Student: The target is the spore protease YyaC from a Bacillota bacterium: MTSGLGPDPSVVSRVHVDRPGAVEILARDLWHFLFPRVHPVLAPLQIICIGTDRSTGDCLGPLVGSKLSSLGSLPPGVRLFGTLDEPVHAANLDDYIRLLEAEKGRSFVLAVDACLGKAENIGCISIKDGPLKPGTGVNKNLTQVGSAHLVGVVNVGGFMEYFVLQNTRLSLVMRMADVIASSIAAVFELYWEHFHPNLYMDKKNHSPERLSHADGWAAVHAAPSSAE

The starting binder is a nanobody, numbered sequentially along its chain: QVQLVETGGGLVQAGGSLRLSCATSGFLSSNNSVGWYRQAPGKERELVASIILLSLLNYADSVKGRFTISRDNAKNTISLEMNSLKPDDTAVYYCNIRNILNRGADNWGQGTQVTVSS

This is the structural model for those sequences.
């Protein structure tokens, strides 16, 4: 659902990217929304960042995903999909949905995407209850996805949308990605503290060199003690 | 590297109060999470209270309603007000700072002893 088509009662939170404290507001509202709906085993949190880097108007999702994947280990019970290098888009979204459903069938899925809307809403970031519907994001042909979604209005909708996506200001999209990623990173800290306090403290109390990454889950990094 | 110094610990009778303070050598930013942790003899270090970013509060169940964490960015201090203290609150209390967007190690203080007598 585009934010420019009238009232949307599914809106949990909305804040402009340049508002002082935007990260804090989104993190608070996202955590309060997610906390009763997620659980590491009973309702794992899956974050799907949708889009590609083929235009500035479509790269919000993968920018968020890439920023989050660079943080290192995710809390157990959280998975992240969609980065600049491995994007999630209309042509492969169904494969990711099938993967998620095969594992548990009870995951809580948060979709992250860009959208187009009214000019006065450019730069607004919204948390919305319910799936990201066809026509809500910049990719009108997407399968309905998510238990909830987080969208940023990157430009005006309804007129010459192909041209608009190509001419969206990257500086705006980058600021929005920073706010969204920082908000989700704060939610990950709350998730660690609430659901995994012992594992989180073990991570803080042990040298990474002593733990060795024989499983290979830490891609290119050796596990130096100070870079956990 | 930020240095942290805890003060305000000591011996107190059950039902009493203490206020811990943590002075930081560096400026606290909006990307820092701050917290108080404690370690009793023979036990693992555990979270007592945290502030994620500037105001997202989390408290251990055992201290809710009795302890209050706060931060004063103008004075670069983090505080823990402890009321209605119990013998089970006896521990070394540590201040902690972490940047949530950076892979750097956590910053810990040296700790301050709190002893609650019955």
């Amino acid at each position: 659902m585009t934010s420019g088509l009238g009232p949307d009662p599914s809106v949990v939170s909305r804040v402009h990217v340049d508002r002082p404290g935007a990260v804090e507001i989104l993190a608070r509202d996202l955590w309060h929304f997610l906390f009763p709906r997620v659980h590491p085993v009973l309702a794992p949190l899956q974050i799907i960042c949708i889009g590609t880097d083929r235009s500035t108007g479509d790269c919000l999702g993968p920018l968020v995903g890439s920023k989050l994947s660079s943080l290192g280990s995710l809390p157990p019970g959280v998975r992240l999909f969609g980065t600049l290098d491995e994007p999630v888009h209309a042509a492969n979204l169904d494969d990711y949905i099938r993967l998620l459903e095969a594992e548990k069938g009870r995951s809580f899925v948060l979709a992250v995407d860009a959208c187009l809307g009214k000019a006065e809403n450019i730069g607004c970031i919204s948390i919305k209850d319910g799936p990201l519907k066809p026509g809500t994001g910049v990719n009108k042909n997407l399968t309905q996805v998510g238990s909830a979604h987080l969208v940023g209005v990157v430009n005006v909708g309804g007129f010459m949308e192909y041209f608009v996506l190509q001419n969206t200001r990257l500086s705006l999209v980058m600021r929005m990605a920073d706010v969204i990623a920082s908000s989700i990173a704060a939610v990950f800290e709350l998730y660690w503290e609430h659901f995994h306090p012992n594992l989180y403290m073990d991570k803080k109390n042990h040298s990474p060199e002593r733990l060795s990454h024989a499983d290979g889950w830490a891609a290119v990094h050796a596990a130096p003690s100070s870079a956990e | 590297q930020v240095q942290l110094v805890e003060t305000g610990g000591g011996l107190v009778q059950a039902g009493g109060s203490l206020r811990l303070s943590c002075a930081t050598s560096g400026f606290l930013s909006s990307n820092n999470s701050v917290g108080w942790y404690r370690q009793a003899p023979g036990k693992e270090r555990e979270l007592v209270a945290s502030i994620i970013l500037l105001s997202l509060l989390n408290y251990a169940d055992s201290v809710k309603g009795r302890f209050t964490i706060s931060r004063d960015n103008a004075k670069n201090t983090i505080s823990l007000e402890m009321n209605s203290l119990k013998p089970d609150d006896t521990a070394v209390y540590y201040c902690n700072i972490r940047n949530i967007l950076n892979r750097g190690a956590d910053n810990w203080g040296q700790g301050t002893q709190v002893t609650v007598s019955s």

Where do they meet?

Tutor: On a mostly helical surface. The binder's CDR2 reaches target Glu24, Arg28, Ala186, Leu190 and Glu193, its CDR3 lies along Ser182, Ala185, Glu189 and Tyr200, and its framework rests against Met201. All structures and outcomes here are predictions, with no binding measured.

Student: How does Leu101→Phe bind compared with this starting baseline?

Tutor: About equally, by prediction, so Leu101 stays. In CDR3, leucine touches target Ser182, while the larger ring also reaches Leu71, Ala181 and Ala185. The pose shifts and binder Ile100 and Trp108 lose contacts, perhaps cancelling the gain.

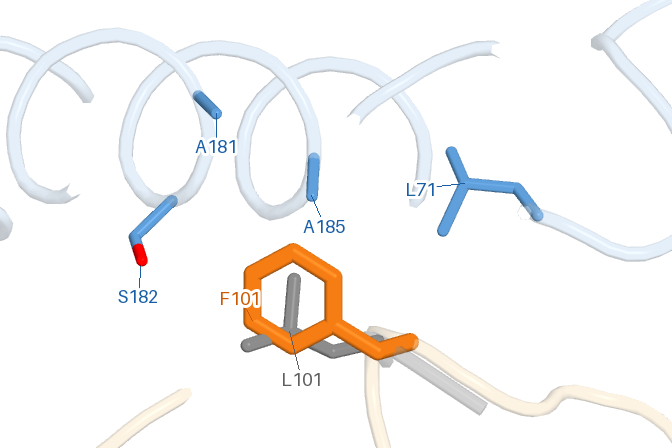
Leu101→Phe near Leu71, Ala181, Ser182 and Ala185, with the old side chain gray and overlaid on the new pose, the new one orange and target residues blue. Dashes in these pictures mark polar contacts in a single prediction; the text counts only contacts that most of the models share.

Student: Would you expect Leu53→Thr + Leu56→Tyr + Asn58→Thr to help?

Tutor: No, it should hinder binding severely. In the baseline's CDR2, Leu53 lies against target Glu24 and Ala186, Leu56 leans on Arg28, and Asn58 hydrogen-bonds to Glu193. The variant has no reliable placement, so no single edit can be blamed.

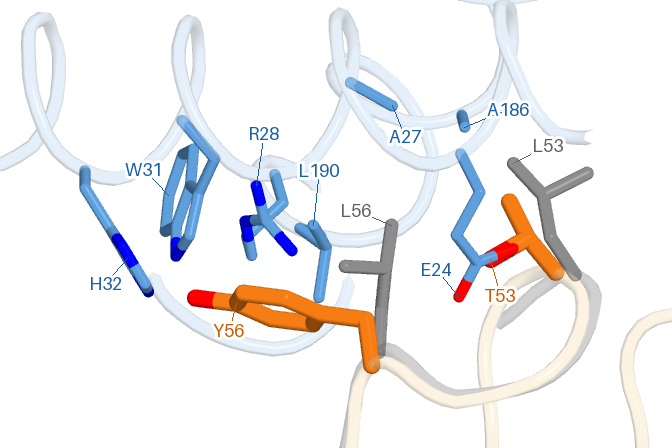
Leu53→Thr and Leu56→Tyr overlaid on the baseline pose, near target Glu24, Arg28, Ala186 and Leu190.

Student: Does Ser50→Gly count as a gain in binding?

Tutor: No, a large loss is predicted. This CDR2 serine hydrogen-bonds to target Glu193. Glycine has no hydroxyl to offer and makes no lasting contact, and the binder docks differently. That bond may anchor the pose, though glycine's flexibility could also matter.

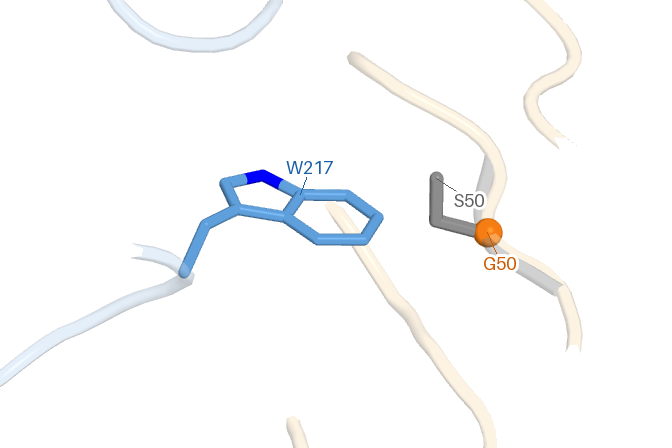
Ser50→Gly beside target Trp217, with the old binder overlaid on the new pose.

Student: Should I worry about Leu56→Lys + Arg98→Lys + Leu101→Asn?

Tutor: Yes, predicted binding is far worse. The leucines that touch target Arg28 and Ser182 turn polar, and CDR3 loses the arginine that pairs with Glu189 and hydrogen-bonds to Tyr200. Lys56 might repel Arg28, but without a trustworthy pose that is a guess.

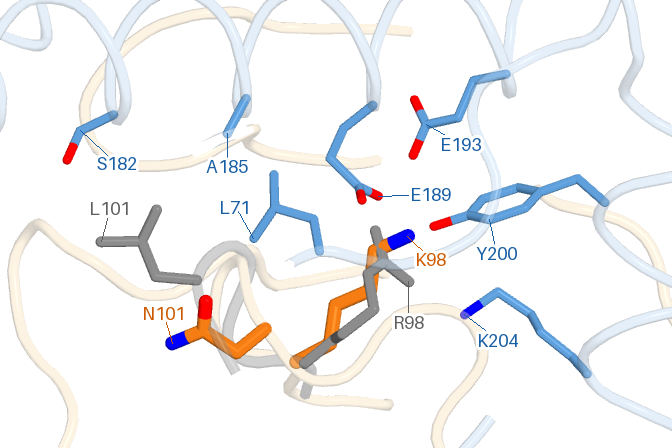
Arg98→Lys and Leu101→Asn overlaid on the baseline pose, near target Ser182, Glu189 and Tyr200.

Student: Does Leu53→Glu + Arg103→Lys + Asp106→Val bind less well than the baseline?

Tutor: Yes, far less well in the model. Glu53 would put an acid beside target Glu24, and valine cannot keep Asp106's salt bridge to Lys204. Binder Arg103 only grazes Leu71 in this baseline. No dependable pose emerges to separate the effects.

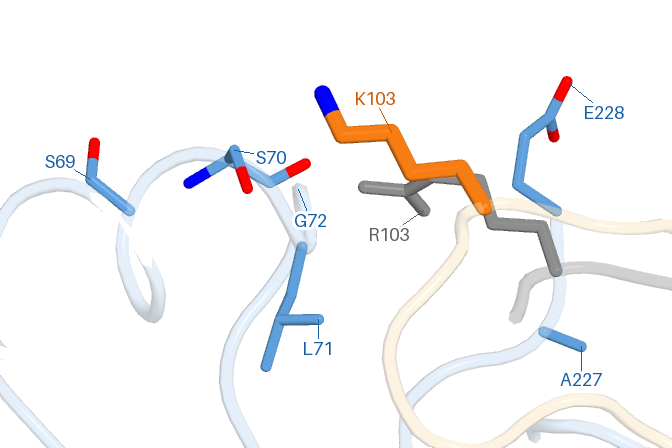
Arg103→Lys near target Ser70, Leu71 and Gly72.

Student: How does Leu56→Asn + Asn58→Trp + Leu101→Gly compare?

Tutor: It is predicted to bind much more weakly. It removes the leucines facing target Arg28 and Ser182 and puts a bulky ring where Asn58 bonds to Glu193. Any of these could matter, and its placement is again uncertain.

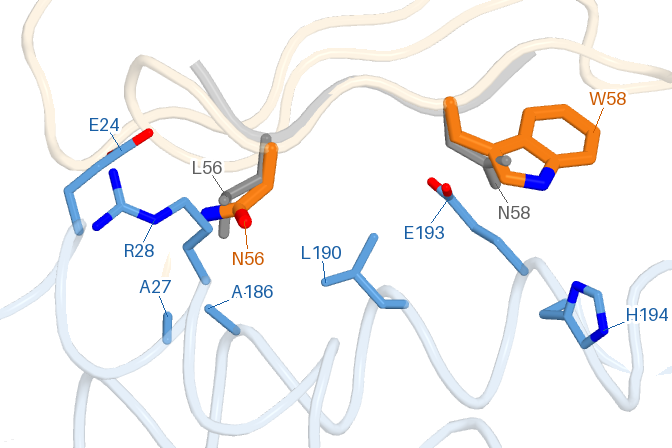
Leu56→Asn and Asn58→Trp overlaid on the baseline pose, near target Arg28, Leu190 and Glu193.

Student: Would Leu53→Ile help engagement?

Tutor: No, predicted engagement is about the same, so Leu53 stays. Isoleucine keeps the contacts with target Glu24 and Ala186 and adds Val23, but the pose shifts and binder Ser55 loses a hydrogen bond to Glu24. Either hydrophobic shape seems acceptable.

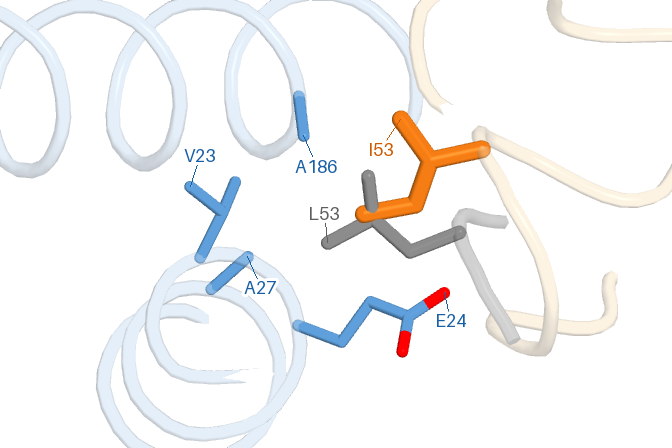
Leu53→Ile near target Val23, Glu24 and Ala186.

Student: Is Ile100→Tyr a gain-of-binding variant?

Tutor: No, it loses predicted binding. In CDR3, Ile100 sits against target Ala185, Ala186 and Glu189. Tyrosine adds Ser182, but the binder moves, losing hydrogen bonds from Leu54 to target Glu24 and from Arg98 to Tyr200. The ring is probably too bulky for so close an approach to the helix.

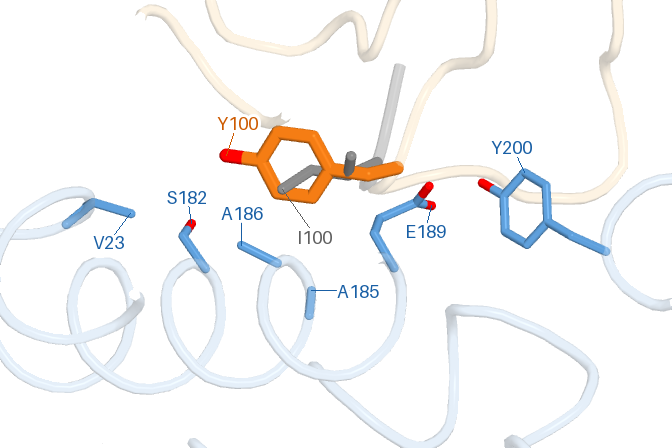
Ile100→Tyr near target Ser182, Ala185, Ala186 and Glu189.

Student: Should I worry about Ile52→Val?

Tutor: No, it should enhance binding, and it becomes the baseline. Both side chains touch target Ala186, Glu189 and Leu190. The pose shifts and binder Trp108 leaves Lys204. Being a carbon smaller, valine may let CDR2 settle better, though its contacts alone don't explain the gain.

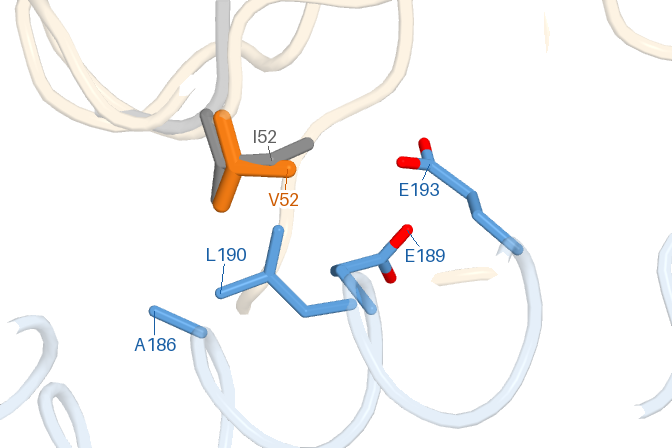
Ile52→Val near target Ala186, Glu189 and Leu190.

Student: Does Ser55→Thr + Asn58→Leu + Asp106→Ser bind less well than the Val52 baseline?

Tutor: Yes, the predicted loss is large. Thr55 keeps the hydrogen bonds to target Glu24, and Ser106 gives up only what is now a faint touch on Lys203. Leu58 meets Glu193 but cannot hydrogen-bond as asparagine does. In the shifted pose, binder Tyr37 bonds to Glu193, while Arg103 loses a salt bridge to Glu189 present in this baseline. The lost polar contacts are plausible causes, but no edit is isolated.

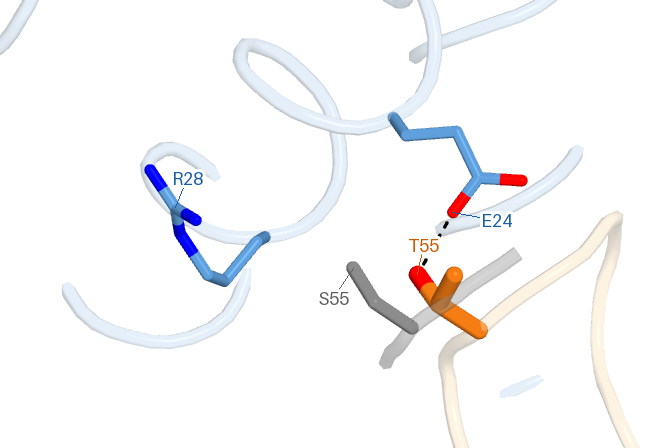
Ser55→Thr near target Glu24 and Arg28.

Student: How does Leu28→Ile + Leu54→Glu + Gly104→Asn compare?

Tutor: It is predicted to bind more tightly, and all three edits join the baseline. Binder positions 28 in CDR1 and 104 in CDR3 make no lasting target contact before or after. Leu54 rests on target Glu24 and bonds to it through the backbone, whereas Glu54 hardly reaches it. These contacts don't account for the improvement, and no edit can be credited alone.

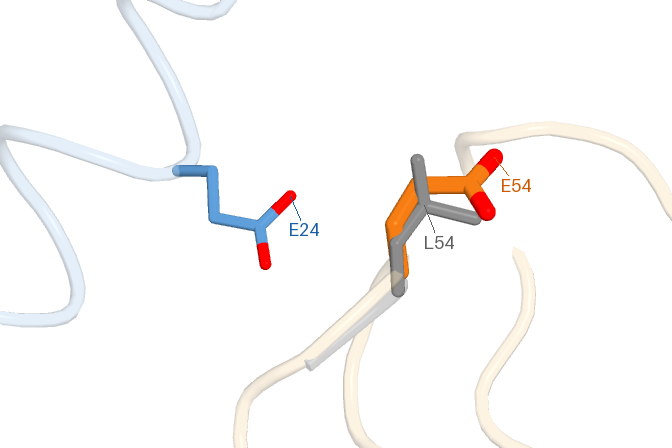
Leu54→Glu near target Glu24.

Student: Would you expect Leu57→Thr to help?

Tutor: No, predicted binding is essentially unaffected, so Leu57 stays. Neither side chain at this CDR2 position engages the target consistently. Binder Tyr37 and Trp108 lose touch with Met201 at little apparent cost.

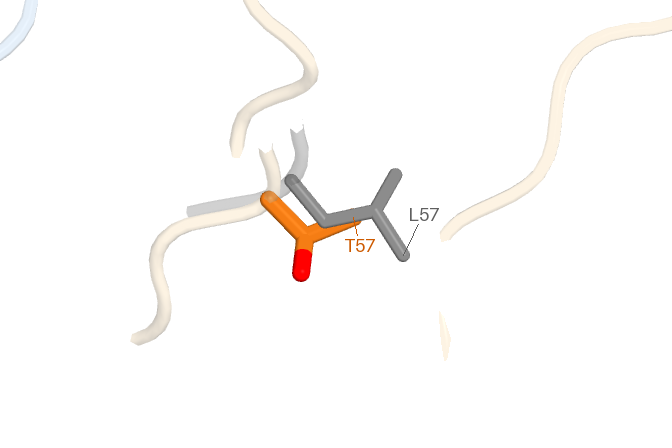
Leu57→Thr, with no target residue close enough to draw.

Student: Should Arg103→Lys count as a gain?

Tutor: No, it loses binding in the model. By now Arg103 forms a salt bridge with target Glu189, lies against Trp192 and Tyr200, and bonds backbone to backbone with Leu71. Lysine merely brushes Leu71, and a new hydrogen bond from binder Ser33 to Glu189 doesn't compensate. The charge is unchanged, so arginine's reach and flat guanidinium group probably matter.

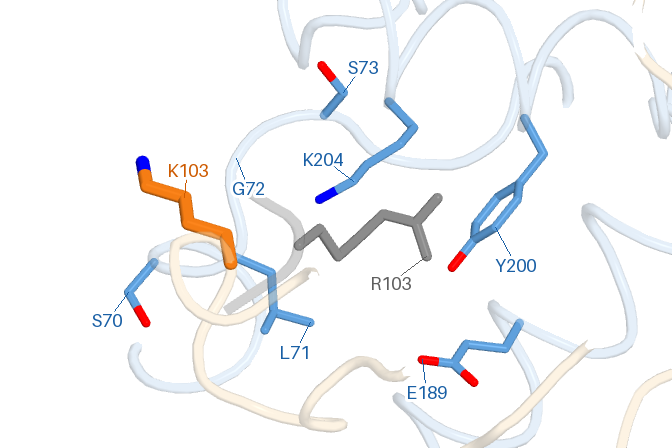
Arg103→Lys near target Leu71, Glu189 and Tyr200.

Student: Should I worry about Ser30→Asp + Leu56→Ile + Asn99→His?

Tutor: Yes, binding is predicted to worsen. Leu56 nestles among target Glu24, Ala27, Arg28 and Leu190, but in the shifted pose Ile56 meets Trp31 and Phe35 instead. Binder positions 30 and 99 start without stable contacts; Asp30 grazes Arg28 and His99 hydrogen-bonds to Glu24. Binder Arg103 also leaves Trp192. The new contacts may pull the binder out of register, though the edits can't be separated.

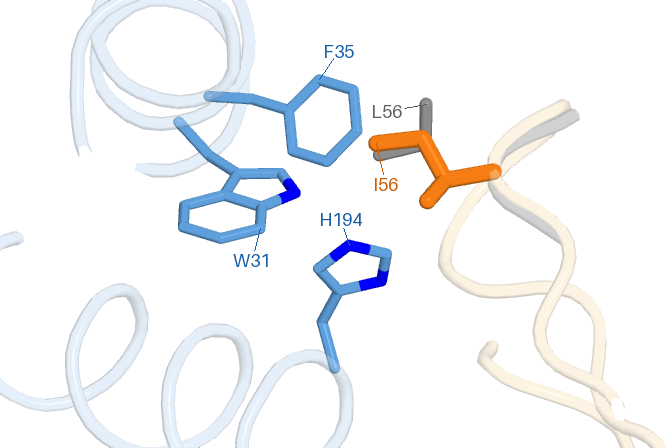
Leu56→Ile near target Trp31, Phe35 and His194, with the old binder overlaid on the new pose.

Student: Does Leu101→Trp bind less well?

Tutor: No, about as well by prediction, so Leu101 stays. Leucine now touches target Leu71 and Ser182. Tryptophan adds Lys67, Leu68, Ala181 and Ala185, while binder Tyr37, Leu56 and Ile100 lose contacts. As with phenylalanine, extra bulk seems to trade contacts here for contacts elsewhere.

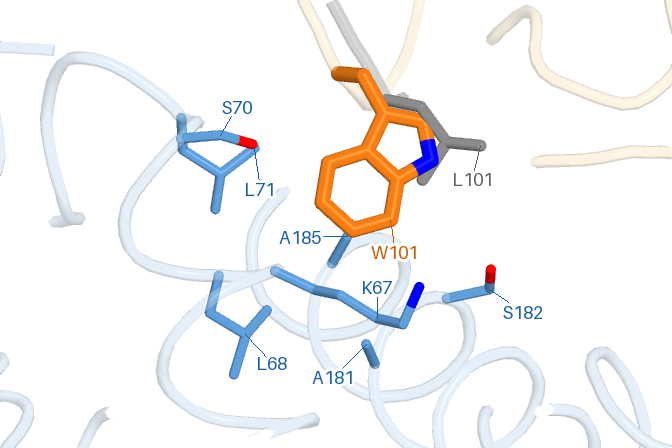
Leu101→Trp near target Lys67, Leu68, Leu71 and Ser182.

Student: Which design is best overall?

Tutor: The one carrying Leu28→Ile + Ile52→Val + Leu54→Glu + Gly104→Asn. Its interface is confidently modelled, and its predicted binding is far better than the start's: QVQLVETGGGLVQAGGSLRLSCATSGFISSNNSVGWYRQAPGKERELVASIVLESLLNYADSVKGRFTISRDNAKNTISLEMNSLKPDDTAVYYCNIRNILNRNADNWGQGTQVTVSS

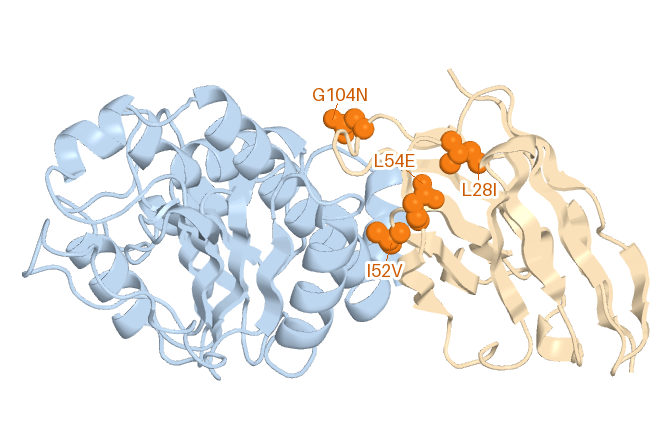
The final complex, with the target pale blue, the binder pale orange and side chains that differ from the start as orange spheres.

Student: So what does this target want from a binder?

Tutor: The predictions favor compact hydrophobic side chains against the helix around target Ala186: valine at binder position 52, isoleucine at 100, and leucine or isoleucine at 53. Around them, they favor polar partners for the target's glutamates: Ser50 and Asn58 for Glu193, Ser55 for Glu24, and Arg98 and Arg103 for Glu189, with both arginines also lying against Tyr200. Binder Leu56 fits between target Ala27, Arg28 and Leu190, and the framework covers Met201.

They argue against glycine at binder position 50, tyrosine at 100 and lysine at 103. Every variant altering Leu56 or Asn58 also fares worse, though always alongside other edits. Position 57 tolerates threonine, and 101 accepts aromatic rings without benefit, so touching more of the target does not by itself improve predicted binding.